Scientist: The target is a WYL domain-containing protein from Acidithiobacillus ferriphilus, possibly a single domain of it.

Target sequence: RTNLRFAVQGSPITLRVQAKLQIAHLLEERPIGAHQAIEARGRTWVTFRADVEDSEALRWWILSFGTGLKVLGPADLVKSLRETTAAMAKYYARRARETQPNMPAPKADIS

Starting binder, an 81-residue minibinder: SNYEGLTAEELLLALLREAAKTPEGGQEFYYYLFKALAEQGKVKVSDEELRKKAKENYEFNKPFIESGIKDLEAEVAEENS

In silico complex, binder last:
């Protein structure tokens, strides 16, 4: 059902993530990718590294954990995920306008 | 909207706080997240499929939302200190 076939190809990267303990247990049983290793253990997080393909499927998988999985690197992947967050904020702002038409008399733009 | 000028982490925190207010808000969070990702990847996904995927992911992540907000609050506080 995860229909991400358009992004099956990807550049190899070394992914570094912090996972909450419950997620970390899942990742130990089903590794993220090749050469997975634990880099650090905190009280509430475990840091993993693994070799994966940088693909759209990877991004869907990462974001499906919400805040349970934080990407530490590579930097361009971190930036890409932040851009996705910014894009979703536009939908929230658009929804707010559609559901609150009585916001203070909007001269919203001076076209 | 009060979202302009925020860092990515501050923005995510604001959106998660809105999402945590109701189950509908939580599902909406994942809906917009996946919609943004699908559009950025130029994936054709029906709205019905996005909402189904959003509901499934909300149910999986529901136990972690509150702790996720707390963790993100700590990160934002450190960046601003």
């Amino acid at each position: 059902r995860t229909n991400l076939r358009f992004a099956v190809q990807g550049s190899p990267i070394t992914l570094r993530v912090q996972a909450k303990l419950q997620i970390a247990h899942l990742l130990e049983e089903r590794p993220i990718g090749a050469h997975q290793a634990i880099e650090a253990r905190g009280r509430t997080w475990v840091t993993f590294r693994a070799d994966v393909e940088d693909s759209e499927a990877l991004r869907w998988w990462i974001l499906s954990f919400g805040t349970g999985l934080k990407v530490l690197g590579p930097a361009d992947l971190v930036k890409s995920l932040r851009e996705t967050t910014a894009a979703m904020a536009k939908y929230y702002a658009r929804r707010a306008r559609e559901t609150q038409p009585n916001m203070p008399a909007p001269k919203a733009d001076i076209s | 909207s009060n979202y302009e000028g925020l860092t990515a982490e501050e923005l995510l925190l604001a959106l998660l706080r809105e999402a945590a207010k109701t189950p509908e808000g939580g599902q909406e969070f994942y809906y917009y997240l996946f919609k943004a990702l699908a559009e950025q990847g130029k994936v054709k996904v029906s709205d019905e499929e996005l909402r189904k995927k959003a509901k499934e992911n909300y149910e999986f992540n529901k136990p972690f939302i509150e702790s996720g907000i707390k963790d993100l609050e700590a990160e934002v506080a450190e960046e601003n200190s």

Where is the site?

Colleague: Mostly on the target's helices, around Trp60 to Phe65 and Arg82 to Arg95, with Lys20 and Lys70 on strands. The binder's second helix supplies much of the contact, flanked by its other helices. All structures and binding effects here are computed, not measured.

Scientist: The first candidate changes the binder's Tyr30 to Phe and Ser67 to Glu. What happens?

Colleague: A large predicted gain, making it the incumbent, the design to beat. In helix 4, Glu67 forms a salt bridge with the target's Lys20, where serine made a hydrogen bond. In helix 2, Phe30 lies against target Gly66 as tyrosine did, minus the hydroxyl. Charge pairing is a plausible cause, but either mutation could contribute.

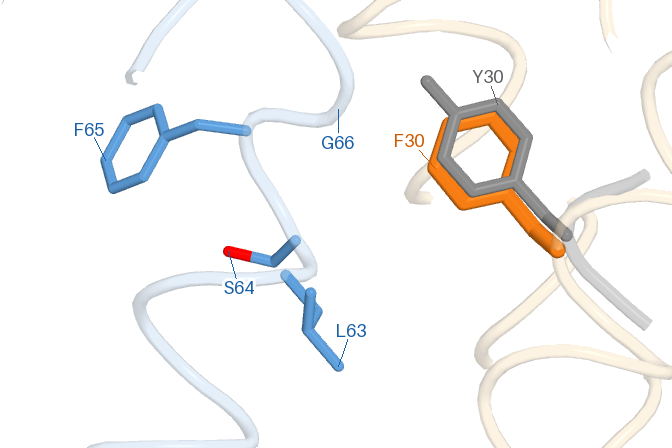
Tyr30 to Phe near target Ser64, Phe65 and Gly66, with the old side chain gray, the new one orange and target residues blue. In every panel, a dashed line is a polar contact in that particular model; the discussion ignores those that don't recur across predictions.

Scientist: What about Phe34 to Leu, Ala36 to Gln and Gln40 to Ala?

Colleague: Predicted affinity falls sharply, and the binder cannot be placed reliably. In the incumbent, Phe34 touches the target's Trp60, Leu63 and Ser64, Ala36 meets its Ala87 and Met88, and Gln40 hydrogen-bonds to its Thr84 and Glu83 backbone. Lost aromatic surface, crowding or lost hydrogen bonds could each be responsible.

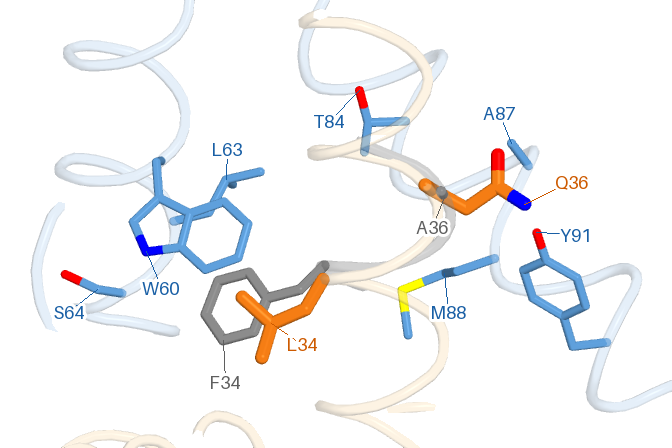
Phe34 to Leu and Ala36 to Gln, overlaid on the incumbent's pose, with target Trp60, Leu63, Ala87 and Met88.

Scientist: And Leu11 to Val, Ala36 to Glu and Glu67 to Leu?

Colleague: The predicted effect is strongly negative, with no dependable pose. Valine shortens a helix 1 side chain that reached target Thr85, Ala86 and Ala89. Glu36 brings charge to a nonpolar contact, and Leu67 cannot pair with target Lys20. Their shares are inseparable.

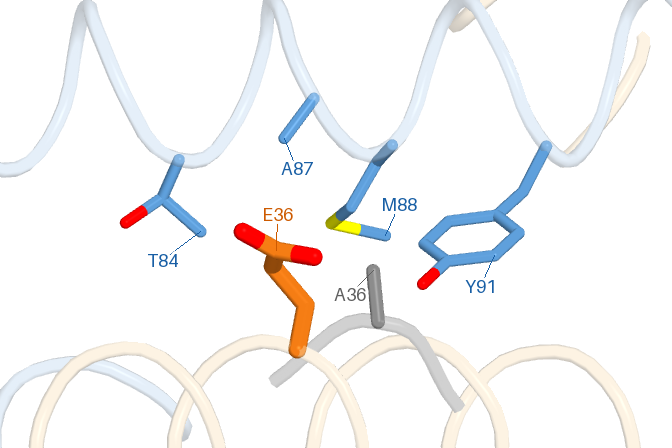
Ala36 to Glu beside target Thr84, Ala87, Met88 and Tyr91.

Scientist: How do Phe30 to Glu and Asp71 to Phe fare?

Colleague: They give a large predicted loss and an uncertain placement. A charge replaces the ring against target Gly66, while a ring replaces the helix 4 acid paired with target Lys20. Either might be a mismatch.

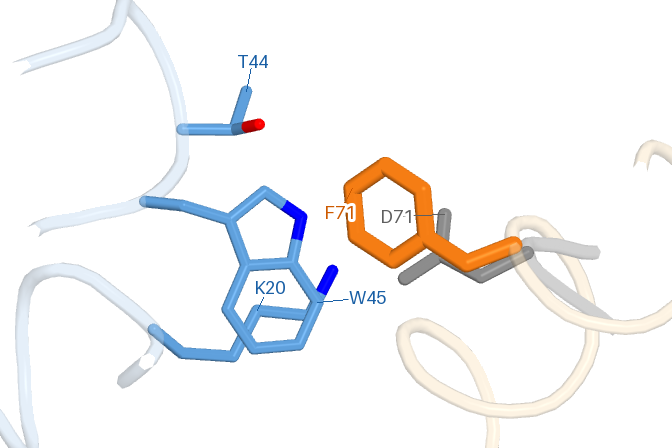
Asp71 to Phe, overlaid on the incumbent's pose, with target Lys20 and Trp45.

Scientist: Suppose we change Glu9 to Gln, Glu18 to Pro and Ala36 to Met.

Colleague: The modelled interface deteriorates badly, leaving no trustworthy pose. Gln9 lacks the charge that paired with target Arg82. Glu18 had no stable target contact, but proline may disrupt helix 1. Methionine, though nonpolar, may be too long for alanine's place against target Ala87 and Met88.

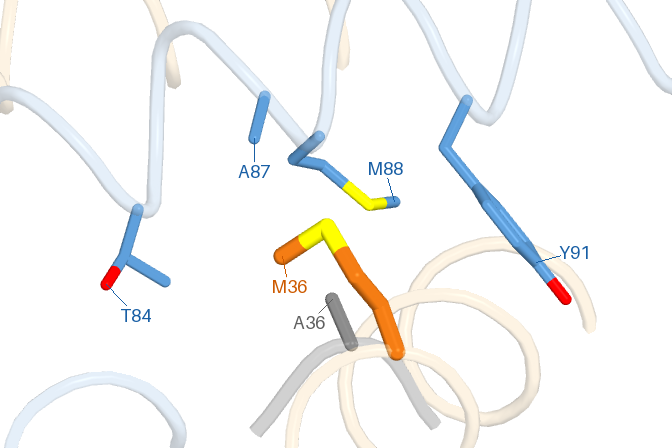
Ala36 to Met among target Thr84, Ala87, Met88 and Tyr91.

Scientist: What does Asp71 to Ser do alone?

Colleague: Predicted affinity drops steeply, and no reliable pose emerges. Here a single mutation is responsible. Serine cannot make aspartate's salt bridge with target Lys20, which suggests that this pairing helps hold the binder in place.

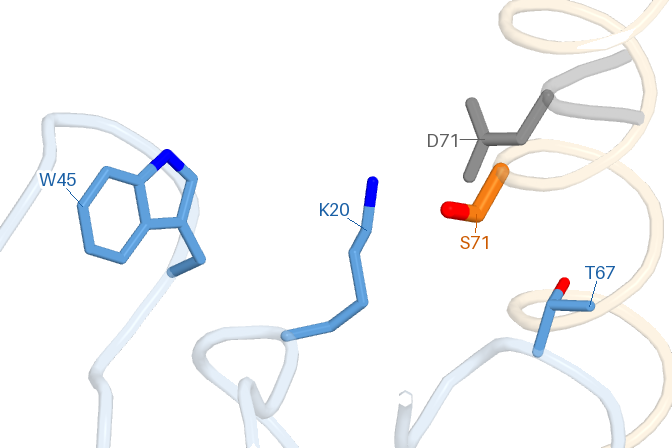
Asp71 to Ser near target Lys20, Trp45 and Thr67.

Scientist: How about Leu11 to Arg with Gly41 to Ala?

Colleague: That is a large predicted loss, without a settled pose. Arginine puts a long, charged group where leucine nestled against target Thr85, Ala86 and Ala89. Gly41 only grazed target Glu56, but it ends helix 2, where the turn may need glycine's flexibility.

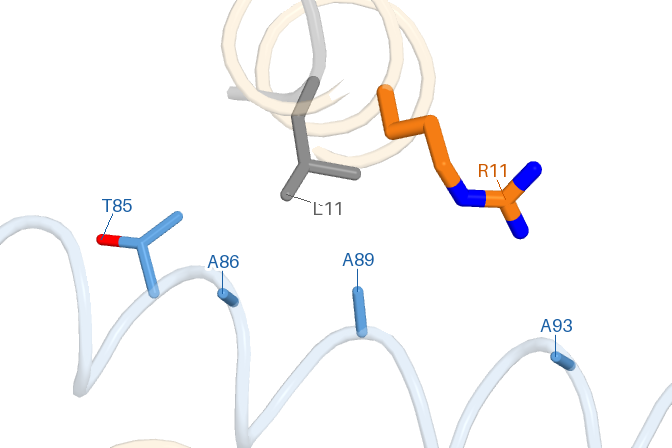
Leu11 to Arg, overlaid on the incumbent's pose, with target Thr85, Ala86 and Ala89.

Scientist: And Glu4 to Lys with Asp71 to Glu?

Colleague: The predicted effect is heavily negative, and the placement is unreliable. Glu4, in a loop, had no lasting target contact. Glu71 keeps the charge but is longer, so pairing with target Lys20 may depend on aspartate's exact reach, although the charge reversal at position 4 could also matter.

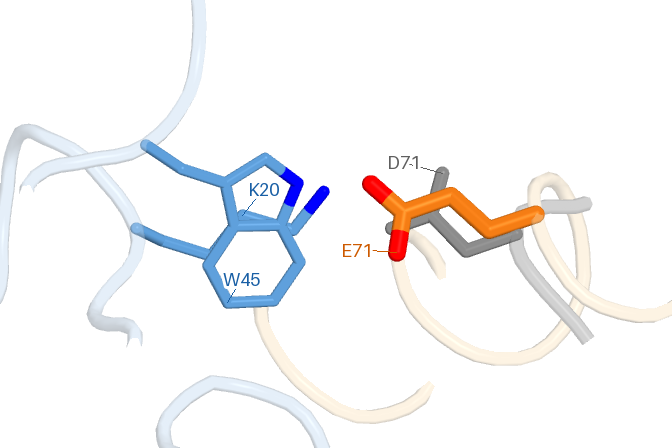
Asp71 to Glu, overlaid on the incumbent's pose, with target Lys20 and Trp45.

Scientist: What comes of Glu9 to Thr, Arg17 to Lys and Val43 to Ile?

Colleague: Predicted affinity rises, and this becomes the incumbent. The larger Ile43 reaches from its loop to target Glu56, which valine did not steadily touch. Position 17 stays clear of the target. Thr9 gives up the salt bridge to target Arg82, and the binder's Leu16 leaves target Thr67, so those contacts seem dispensable. The isoleucine may help, but it is not tested alone.

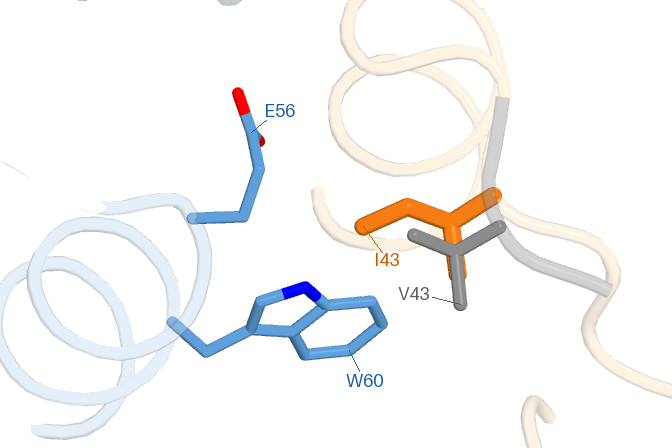
Val43 to Ile beside target Glu56 and Trp60.

Scientist: Next, Glu24 to Lys and Gly25 to Asn?

Colleague: The modelled interface improves, so both are carried forward. Gly25 only brushed target Tyr92, and neither new residue, early in helix 2, holds a target contact. The contacts do not explain this gain.

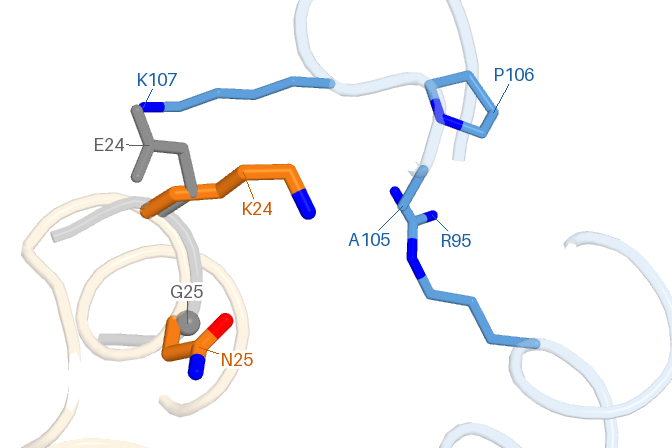
Glu24 to Lys and Gly25 to Asn, with target Arg95, Pro106 and Lys107.

Scientist: What about Lys24 to Glu together with Gln40 to Glu?

Colleague: A predicted loss, so the incumbent stays. Glu40 still hydrogen-bonds to target Thr84 but loses the bond to the target's Glu83 backbone. Glutamine's amide can donate to a backbone carbonyl, whereas a carboxylate cannot. Position 24 remains out of contact, though reverting it may also cost something.

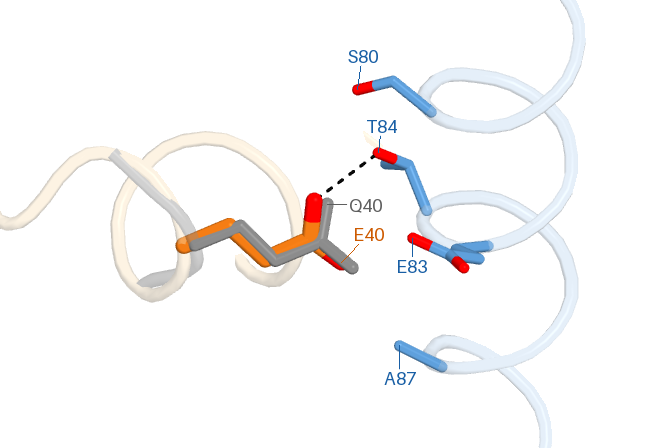
Gln40 to Glu near target Glu83 and Thr84.

Scientist: And Leu37 to Trp with Asp71 to Arg?

Colleague: The modelled interface deteriorates severely, and the binder adopts a different pose. Leu37, in helix 2, lay against target Arg59, Trp60, Leu63 and Thr84. Trp37 loses Leu63, reaches the target's Val8 and Glu56, and hydrogen-bonds to Thr84. Arg71 abandons target Lys20 for Ser64 and Phe65. Bulk and charge repulsion may both drive the shift, and new contacts need not mean a better fit.

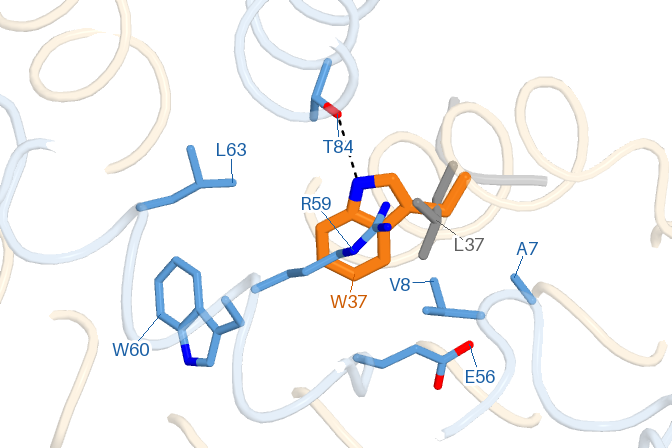
Leu37 to Trp, with the old binder overlaid on the new pose, among target Val8, Glu56, Arg59, Trp60 and Thr84.

Scientist: How does Thr9 to Glu with Leu37 to Ala compare?

Colleague: Predicted affinity is essentially unchanged, and the incumbent remains. Glu9 restores the salt bridge to target Arg82, while Ala37 only skims the patch leucine filled. The binder's Gln40 also switches its backbone hydrogen bond from target Glu83 to Ser80. The mutations may offset each other, or neither may matter much.

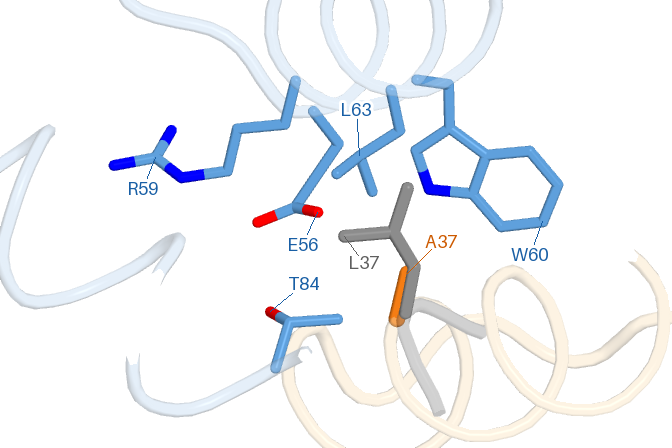
Leu37 to Ala facing target Arg59, Trp60, Leu63 and Thr84.

Scientist: What of Phe34 to Trp and Ala38 to Tyr?

Colleague: The predicted loss is large. Trp34 keeps phenylalanine's partners, but Tyr38 loses alanine's contact with target Trp60. The binder's Leu37 also leaves Trp60, its Ile43 leaves target Glu56, and its Lys42 approaches the like-charged target Arg59. Together, the larger rings probably push this end of helix 2 out of position.

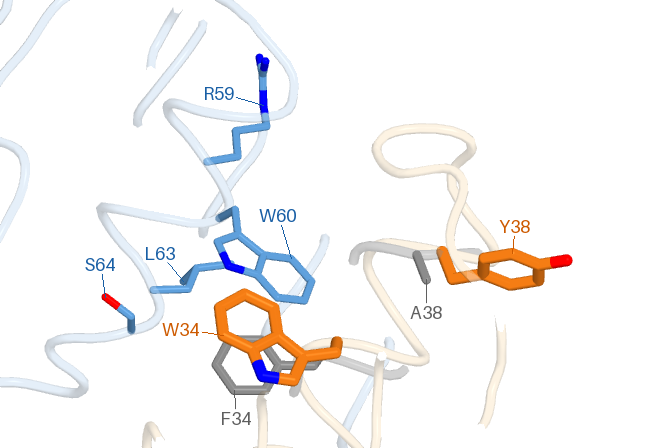
Phe34 to Trp and Ala38 to Tyr, with target Arg59, Trp60, Leu63 and Ser64.

Scientist: And Leu37 to Trp with Glu75 to Asp?

Colleague: The predicted effect is negative. Asp75 preserves helix 4's salt bridge to target Lys70. Trp37 keeps target Arg59, Trp60 and Leu63 but loses Thr84, and the binder's Gln40 loses its bond to the target's Glu83 backbone. Despite some new contacts elsewhere, tryptophan looks too bulky, though it is never tested alone.

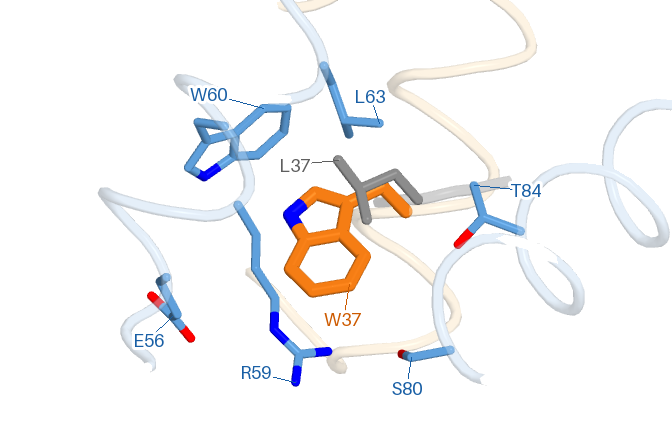
Leu37 to Trp among target Arg59, Trp60, Leu63 and Thr84.

Scientist: What does Asn57 to Asp do?

Colleague: It brings a predicted gain and becomes the incumbent. Both side chains rest against target Ser64 from helix 3, and the binder's Leu11 loses contact with target Ala89. The added negative charge may suit its surroundings, but the contacts offer no clear reason.

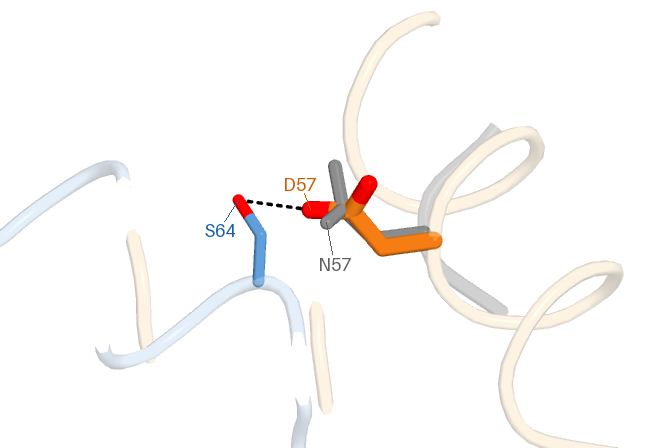
Asn57 to Asp beside target Ser64.

Scientist: What about Tyr32 to Asn, Ala36 to Trp and Asn61 to Glu?

Colleague: Predicted affinity falls a long way, with no credible pose. Asn32 removes the ring that lay against target Met88, Tyr91 and Tyr92. Trp36 may crowd target Ala87, and Glu61 lacks the amide that hydrogen-bonded to the target's Ser64 backbone. Any of these could contribute.

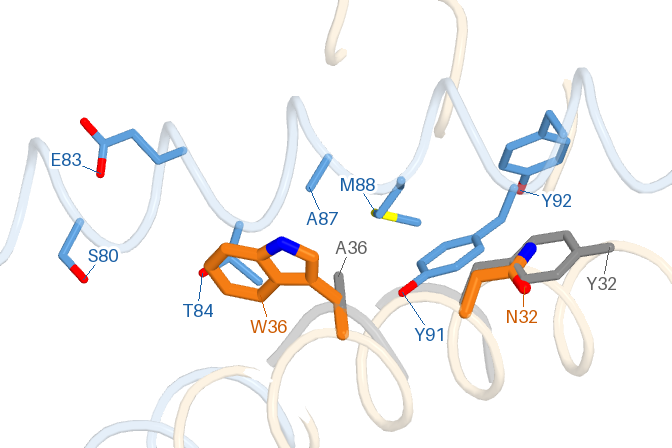
Ala36 to Trp and Tyr32 to Asn, overlaid on the incumbent's pose, with target Ala87, Met88, Tyr91 and Tyr92.

Scientist: Which design is best overall?

Colleague: The incumbent carrying Glu9 to Thr, Arg17 to Lys, Glu24 to Lys, Gly25 to Asn, Tyr30 to Phe, Val43 to Ile, Asn57 to Asp and Ser67 to Glu. It shows a large predicted gain over the start, with a confidently modelled interface.

Final sequence: SNYEGLTATELLLALLKEAAKTPKNGQEFFYYLFKALAEQGKIKVSDEELRKKAKEDYEFNKPFIEEGIKDLEAEVAEENS

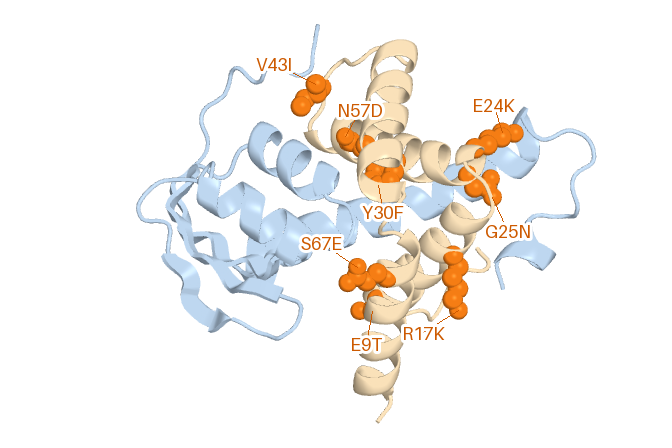
The final complex, with the target pale blue, the binder pale orange and side chains that differ from the start as orange spheres.

Scientist: So what does this target want from a binder?

Colleague: The predictions favor acids facing its lysines: Asp71 and Glu67 at target Lys20, Glu75 at target Lys70 and Glu39 at target Lys90. Asp71 has the firmest support, since serine alone is costly and every candidate replacing it fares far worse. Asp57, beside target Ser64, is also favored on its own.

At the center, they favor nonpolar side chains of fitting size: the binder's Phe34 and Leu37 at target Trp60 and Leu63, Phe30 at target Gly66, Tyr32 at target Met88, Tyr91 and Tyr92, and Leu11 at target Ala86. Small alanines suit binder positions 36 and 38, and the amides of Gln40 and Asn61 supply hydrogen bonds to the target's backbone.

They disfavor extra bulk at binder positions 36 to 38, charges at 11, 30 or 36, and proline within helix 1. Those lessons come from combined mutations, so they are less certain than the preference for Asp71.